# Mutating a minibinder against a dinitrogenase iron-molybdenum cofactor protein

The target is a protein from Enterobacterales, annotated as dinitrogenase iron-molybdenum cofactor, and the sequence used may be one domain of it.

Target sequence: MITAIPVNDDRVANHFTKASHLVLVDERGVELSRTENPALGADCSGKRKLVDLLVQQQVSRVVVRNIGERMLGKLLGHQIAVYQTDCGRRLFTELCDPDTRVLTELNKPEQGTPVL

The site lies mostly in the target's loops, around Asn14, Arg65, Arg89 and the tail ending at Leu116. The 75-residue binder meets it with two helices.

Starting binder: HHLSEKEKKEKARLYEYYATQAEIAFKAQQEALREYREAGPKANSPAFRENFYRRYSELDARVEKYDRLASELKQ

Structure prediction before any mutation:
């Protein structure tokens, strides 16, 4: 199981598509890779490249603070599970601690934000 | 260049302030989103949606601002 986490400086980014980097972790939270987020910037093809990267890297789930309705729908359509944390600017490593982990599954596109 | 002990302490206090403001704004943003999701038929009201968009956007801008300010102080 590979989880993608959008980060700025090792902390979970506010918006999935605006993060500077994507960290891929295994089920124990060990960092497998770190890449620049292809969706960052004004390039309208960047969001497609982000989804392609997740599919190519066999990412099975994503953990986010916020995600837009359209991006959520795209991820669900590729059978990528999406979880929302109710915590703010946490280190991505804290998401693997069961004592601090509060995750809510987003399984319908309308559960994304209607803005951004 | 080496920061003095006083400068390191001041920088750490400013970081804590920015990180705290970001967390406060984020929690308010999530509360607003939860209220919107739980609104039921009220979400069909244009006035209700416009109020949500305005508040959510203001909070989002605050989160982004303080996240950036905190990150700029980290080394």
């Amino acid at each position: 199981m590979i989880t993608a986490i959008p980060v700025n400086d090792d902390r979970v980014a506010n918006h999935f598509t605006k993060a500077s980097h994507l960290v891929l972790v295994d089920e124990r939270g060990v960092e497998l890779s770190r890449t620049e987020n292809p969706a960052l910037g004004a390039d309208c093809s960047g969001k497609r490249k982000l989804v392609d990267l997740l599919v190519q890297q066999q990412v099975s789930r994503v953990v986010v603070r916020n995600i837009g309705e359209r991006m959520l729908g795209k991820l669900l359509g590729h059978q990528i599970a999406v979880y929302q944390t109710d915590c703010g600017r946490r280190l991505f490593t804290e998401l693997c601690d069961p004592d601090t982990r509060v995750l809510t599954e987003l399984n319908k596109p309308e559960q994304g934000t209607p803005v951004l | 260049h080496h920061l003095s002990e006083k400068e390191k302490k001041e920088k750490a206090r400013l970081y804590e302030y920015y990180a705290t403001q970001a967390e406060i704004a984020f929690k308010a943003q999530q509360e607003a989103l939860r209220e919107y999701r739980e609104a039921g038929p009220k979400a069909n009201s244009p006035a209700f949606r416009e109020n949500f968009y305005r508040r959510y956007s203001e909070l989002d801008a605050r989160v982004e601002k303080y996240d950036r300010l905190a990150s700029e102080l980290k080394q």

All structures and binding effects here are computed, not measured. Each design mutates the baseline, meaning the best binder so far. Residues belong to the binder unless marked as the target's.

## Glutamate 23 to aspartate, phenylalanine 26 to glutamate, glutamine 30 to asparagine, aspartate 60 to phenylalanine

With these mutations, the binder is predicted to bind less strongly. No reliable pose emerges. In the baseline, Phe26 rests against target Arg65, Gln30 hydrogen-bonds to target Asn66, and Asp60 to target Asn14 and His15. Disturbing any of these could be responsible.

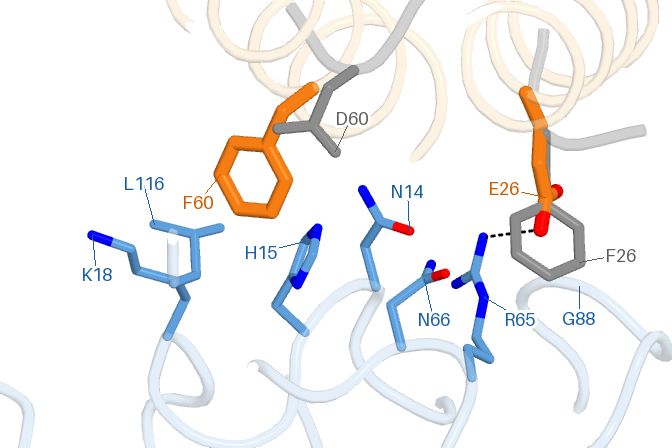
Phenylalanine 26 to glutamate and aspartate 60 to phenylalanine near target Asn14, His15 and Arg65, with old side chains gray, new ones orange and target residues blue. Throughout, dashed lines are the polar contacts of just the one model drawn; the text follows the consensus of the predictions, so the two can differ.

## Arginine 37 to tyrosine, glutamate 64 to leucine

In simulations, this variant is predicted to bind less favorably than the baseline. Its placement is uncertain. Arg37 in the first helix hydrogen-bonds to target Gln84 and the target's Gln111 backbone, and Glu64 in the second to target Asn14. Leucine's side chain cannot form such bonds.

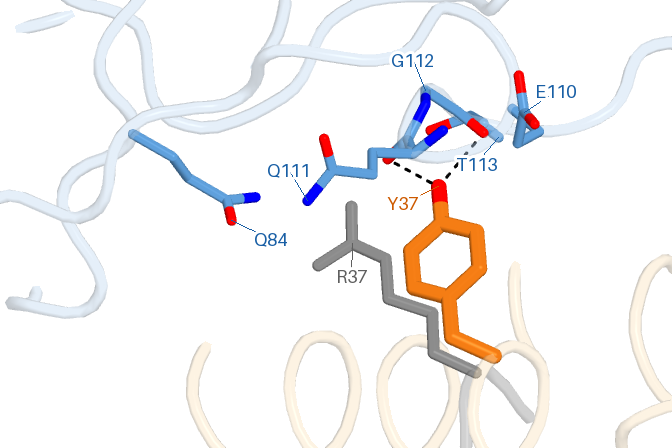
Arginine 37 to tyrosine beside target Gln84 and Gln111.

## Glutamate 5 to proline, asparagine 44 to lysine

These mutations leave predicted binding about the same. Position 5, early in the first helix, and position 44, in the connecting loop, make no lasting target contact before or after.

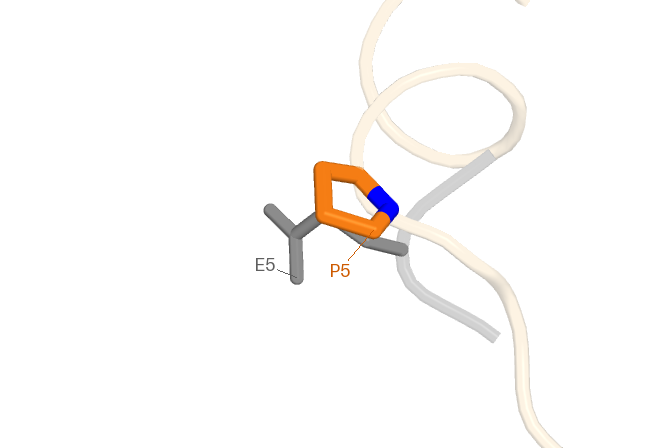
Glutamate 5 to proline, with no target residue close enough to draw.

## Lysine 11 to arginine, glutamate 23 to asparagine, serine 57 to aspartate, lysine 74 to arginine

This set is predicted to enhance affinity greatly, and becomes the baseline. Glu23 only grazes target Gly88, whereas Asn23 hydrogen-bonds to target Arg89. Position 57, previously out of contact, gains a salt bridge to target Lys18. Neither new arginine engages the target steadily. The added polar pairings may explain the gain, but no mutation is tested alone.

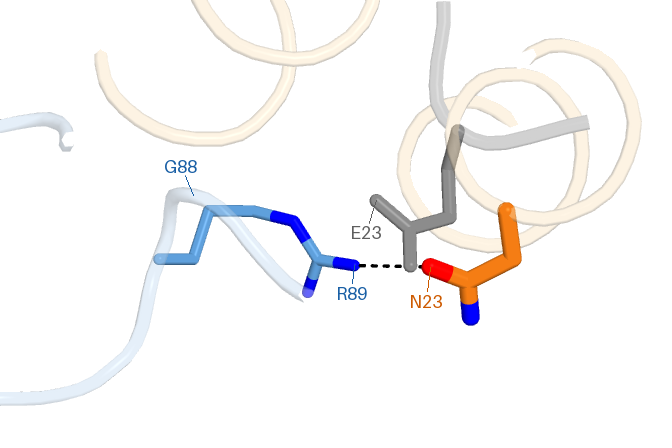
Glutamate 23 to asparagine beside target Gly88 and Arg89.

## Leucine 33 to isoleucine, tyrosine 53 to lysine

These mutations are expected to improve binding, and both are carried forward. Ile33 lies against target Thr113, as leucine does. Lys53 gives up tyrosine's backbone hydrogen bonds to the target's tail and touches only target Leu116. Meanwhile Tyr36 and Arg49 gain packing on target Val115, so the tail may settle better, though the contacts give no clear explanation.

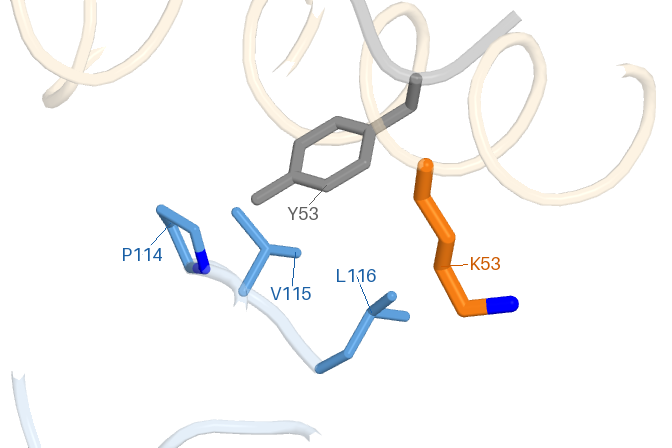
Tyrosine 53 to lysine beside target Pro114, Val115 and Leu116.

## Phenylalanine 52 to valine, aspartate 60 to lysine

Edited this way, the binder is expected to bind much less strongly. It finds no dependable pose. Valine has less reach than Phe52, which covers target Thr113 and Val115. Lysine replaces a hydrogen-bond partner of target Asn14 with a positive charge near target Lys18, where repulsion is plausible.

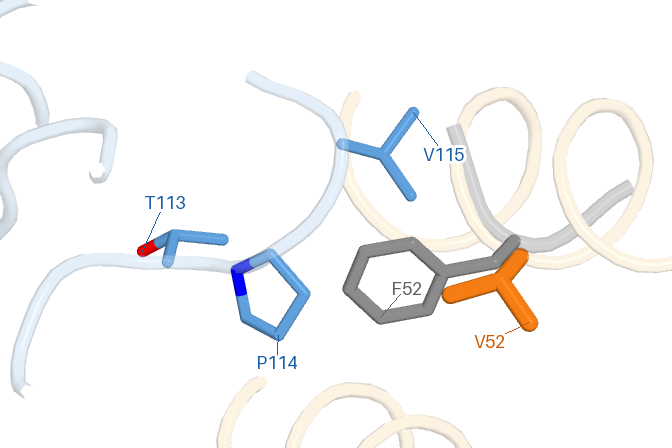
Phenylalanine 52 to valine, laid onto the baseline pose, beside target Thr113 and Val115.

## Phenylalanine 26 to leucine, tyrosine 36 to leucine, arginine 37 to lysine, tyrosine 56 to glutamate

The modelled variant binds far less favorably than the baseline. Leu26 only brushes target Arg65, and Leu36 trades target Val115 for Leu116. Lys37 keeps its charge but loses arginine's hydrogen bonds to the target backbone from Glu110 to Gly112. Glu56 loses tyrosine's contacts with target His15, Thr113 and Leu116. Several anchors appear to weaken together.

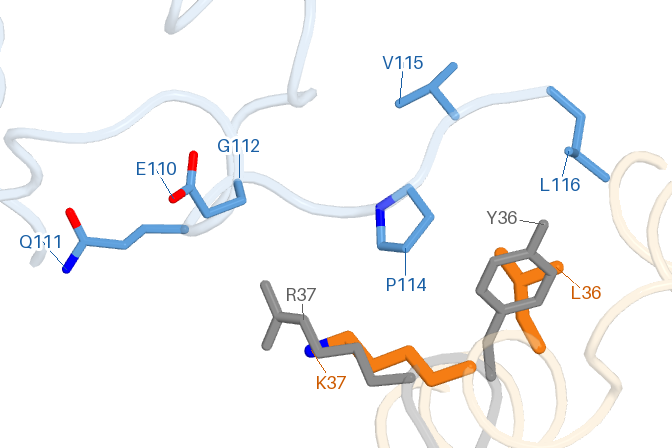
Arginine 37 to lysine and tyrosine 36 to leucine along target Glu110 to Leu116.

## Tyrosine 56 to glutamine, valine 63 to alanine

These mutations make predicted binding worse. Gln56 still meets target Thr113 and Leu116 but loses target His15, while Ala63 hardly reaches target Asn14, which valine packs against. The smaller side chains probably leave this loop less well covered.

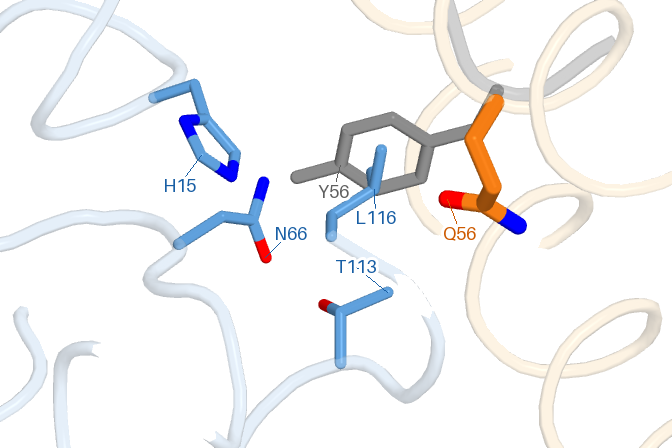
Tyrosine 56 to glutamine among target His15, Thr113 and Leu116.

## Tyrosine 36 to leucine, phenylalanine 52 to arginine, glutamate 64 to lysine, alanine 70 to methionine

The computed effect is a large loss of affinity. No trustworthy pose results. The set removes two rings that pack against the target's tail and reverses the charge of Glu64, which hydrogen-bonds to target Asn8 and Asn14. Ala70 only skims target Arg89, and methionine's effect there is unknown.

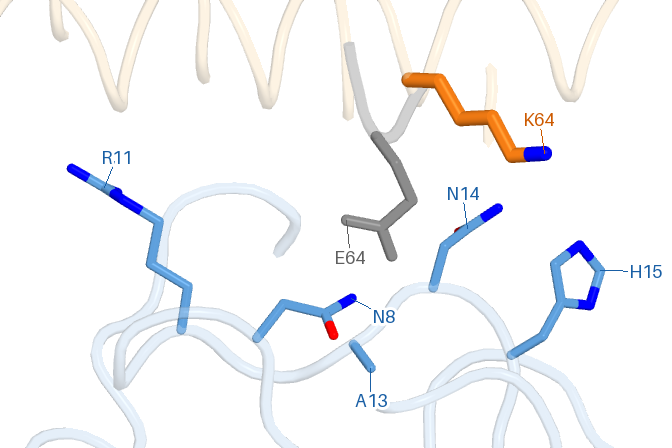
Glutamate 64 to lysine near target Asn8, Arg11 and Asn14.

## Phenylalanine 26 to tyrosine, aspartate 60 to serine

These mutations are expected to leave binding essentially untouched. Tyr26 preserves the ring's packing on target Arg65 and Asp86, and Ser60 preserves the hydrogen bond to target Asn14. Position 60 apparently needs no negative charge. The baseline stays.

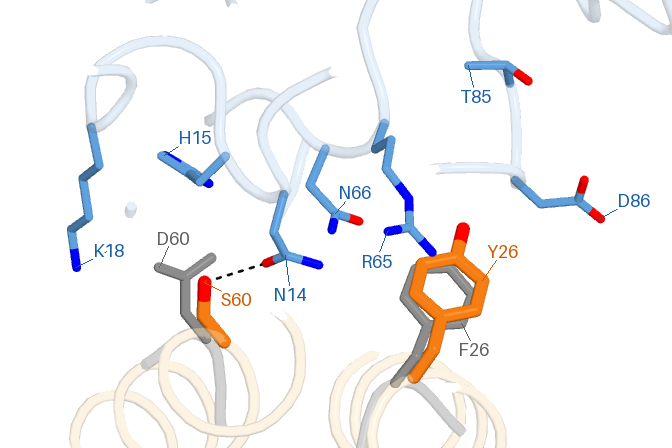
Phenylalanine 26 to tyrosine and aspartate 60 to serine near target Arg65, Asp86 and Asn14.

## Alanine 19 to glutamate, serine 71 to glutamate

With this pair, the binder is predicted to bind much less strongly. Both glutamates form salt bridges to target Arg89, but Glu71 leaves serine's contact with target Arg11 and sits near the like charge of target Asp9. The pose shifts, breaking hydrogen bonds from Asn23 to target Arg89 and Gln29 to target Asn14. The new bridges seemingly cannot compensate.

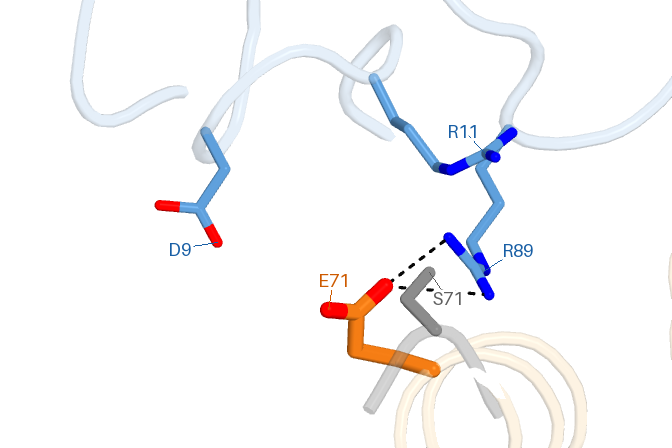
Serine 71 to glutamate among target Asp9, Arg11 and Arg89.

## Phenylalanine 26 to histidine, arginine 37 to histidine

In simulations, this variant is predicted to bind far less favorably. His26 adds hydrogen bonds to target Arg65 and Asn66, but the shorter His37 holds only target Glu110 of arginine's three backbone partners. The binder shifts, and Asn23 and Gln29 again lose their bonds.

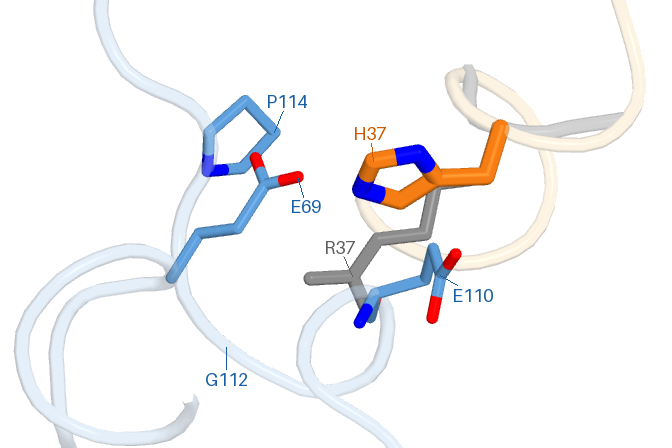
Arginine 37 to histidine near target Glu110 and Pro114, with the old binder laid onto the new pose.

## Arginine 37 to tyrosine, arginine 49 to asparagine

These mutations make modelled binding much worse. Tyr37 hydrogen-bonds to target Glu69 instead of the tail's backbone, Asn49 meets target Leu116 instead of Val115, and the pose moves. Arginine's reach and multiple hydrogen-bond donors at position 37 may help hold the alignment.

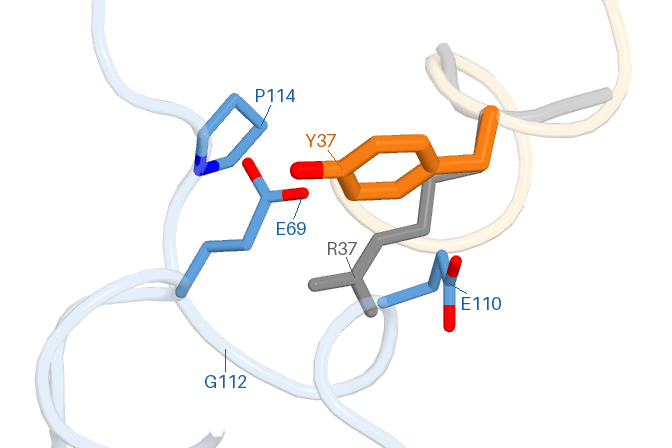
Arginine 37 to tyrosine near target Glu69 and Glu110, with the old binder laid onto the new pose.

## Asparagine 23 to glutamate, lysine 53 to isoleucine, aspartate 57 to tyrosine, arginine 68 to alanine

This set is predicted to be roughly neutral for affinity, and is not kept. Glu23 loses the hydrogen bond to target Arg89. Tyr57 swaps a salt bridge for packing on target Lys18 and Leu116, Ile53 adds target Val115, and position 68 stays marginal. Extra packing may offset the lost polar contacts.

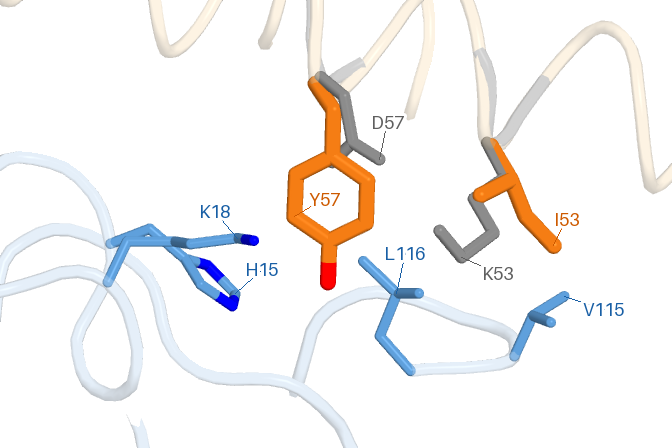
Aspartate 57 to tyrosine and lysine 53 to isoleucine near target Lys18, Val115 and Leu116.

## Tyrosine 15 to histidine, tyrosine 56 to lysine

These mutations are expected to compromise binding severely. The model cannot place the variant reliably. Tyr15 only grazes target Arg89, so the likelier cause is losing Tyr56, whose ring spans target His15 and the tail.

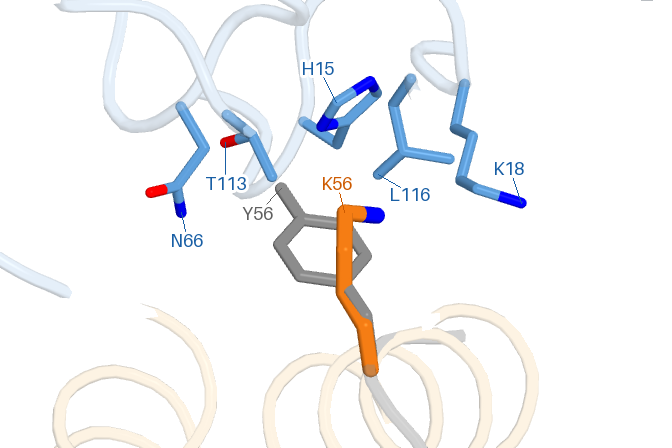
Tyrosine 56 to lysine, laid onto the baseline pose, near target His15, Thr113 and Leu116.

## Glutamine 30 to arginine, serine 71 to isoleucine

So edited, the binder is expected to bind more strongly, making this the new baseline. Arg30 keeps glutamine's hydrogen bond to target Asn66, adds one to the target's Arg65 backbone, and forms a salt bridge with target Asp86. Ile71 extends serine's packing from target Arg11 to target Arg89 and Leu91, probably suiting their nonpolar portions. Either mutation could contribute.

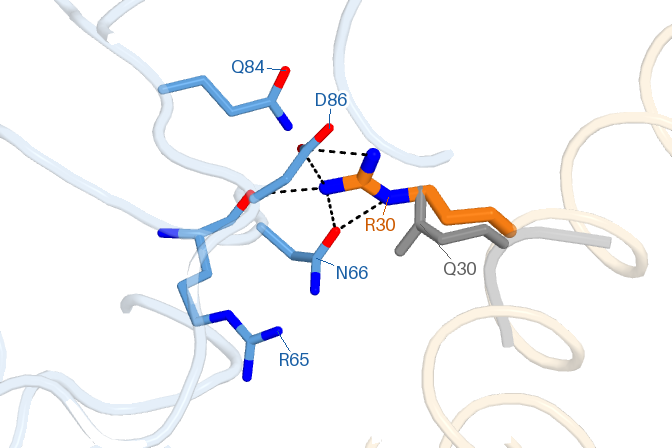
Glutamine 30 to arginine among target Arg65, Asn66 and Asp86.

## Isoleucine 33 to leucine, tyrosine 56 to arginine

The simulated variant is predicted to bind far less favorably than the baseline. Leu33 keeps target Pro114 but loses Thr113. Arg56 scarcely meets the tail and lacks tyrosine's hydrogen bonds to target His15 and Thr113. The pose shifts, and Arg30 loses both hydrogen bonds. Since earlier baselines tolerate Leu33, position 56 is the stronger suspect.

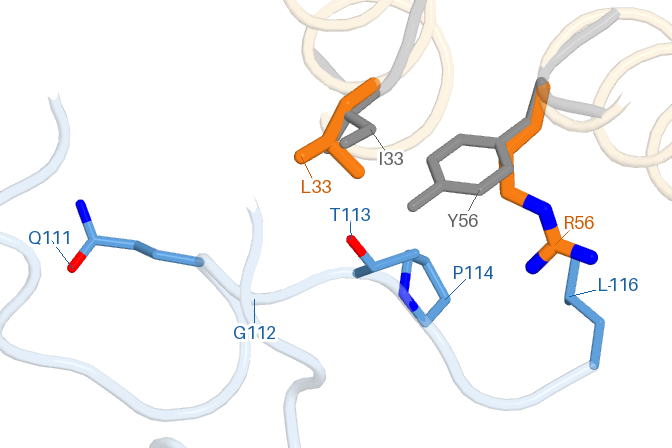
Tyrosine 56 to arginine and isoleucine 33 to leucine near target Thr113, Pro114 and Leu116, with the old binder laid onto the new pose.

## What the target wants from a binder

The best design carries Arg11, Asn23, Arg30, Ile33, Lys53, Asp57, Ile71 and Arg74. It is predicted to bind far better than the starting binder, with a confidently modelled interface in which Arg74 also pairs with target Glu94.

Final binder: HHLSEKEKKERARLYEYYATQANIAFKAQREAIREYREAGPKANSPAFRENFKRRYDELDARVEKYDRLAIELRQ

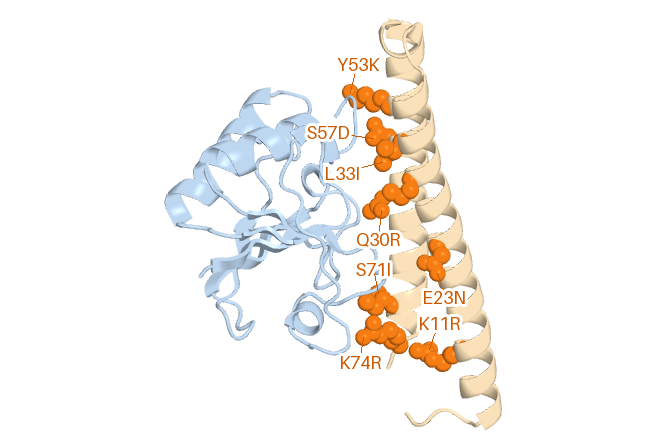
The final complex, with the target pale blue, the binder pale orange and mutated side chains as orange spheres.

The predictions favor Ile33, Tyr36 and Phe52 packed against the target's tail, Arg37 bonded to its backbone, and Tyr56 linking it to target His15. Around target Arg65 and Asp86, they favor phenylalanine or tyrosine at 26 and arginine at 30. Target Asn14 suits a small hydrogen-bonding residue at 60, with Val63 and Glu64 alongside. Near target Arg89, Asp67 supplies a salt bridge and Ile71 nonpolar packing. Positions 23, 53 and 57 appear more flexible.

The predictions disfavor replacing Arg37 or Tyr56, putting phenylalanine or lysine at 60, and adding glutamates at 19 and 71 together. Because mutations always come in groups, these single-position preferences remain inferences.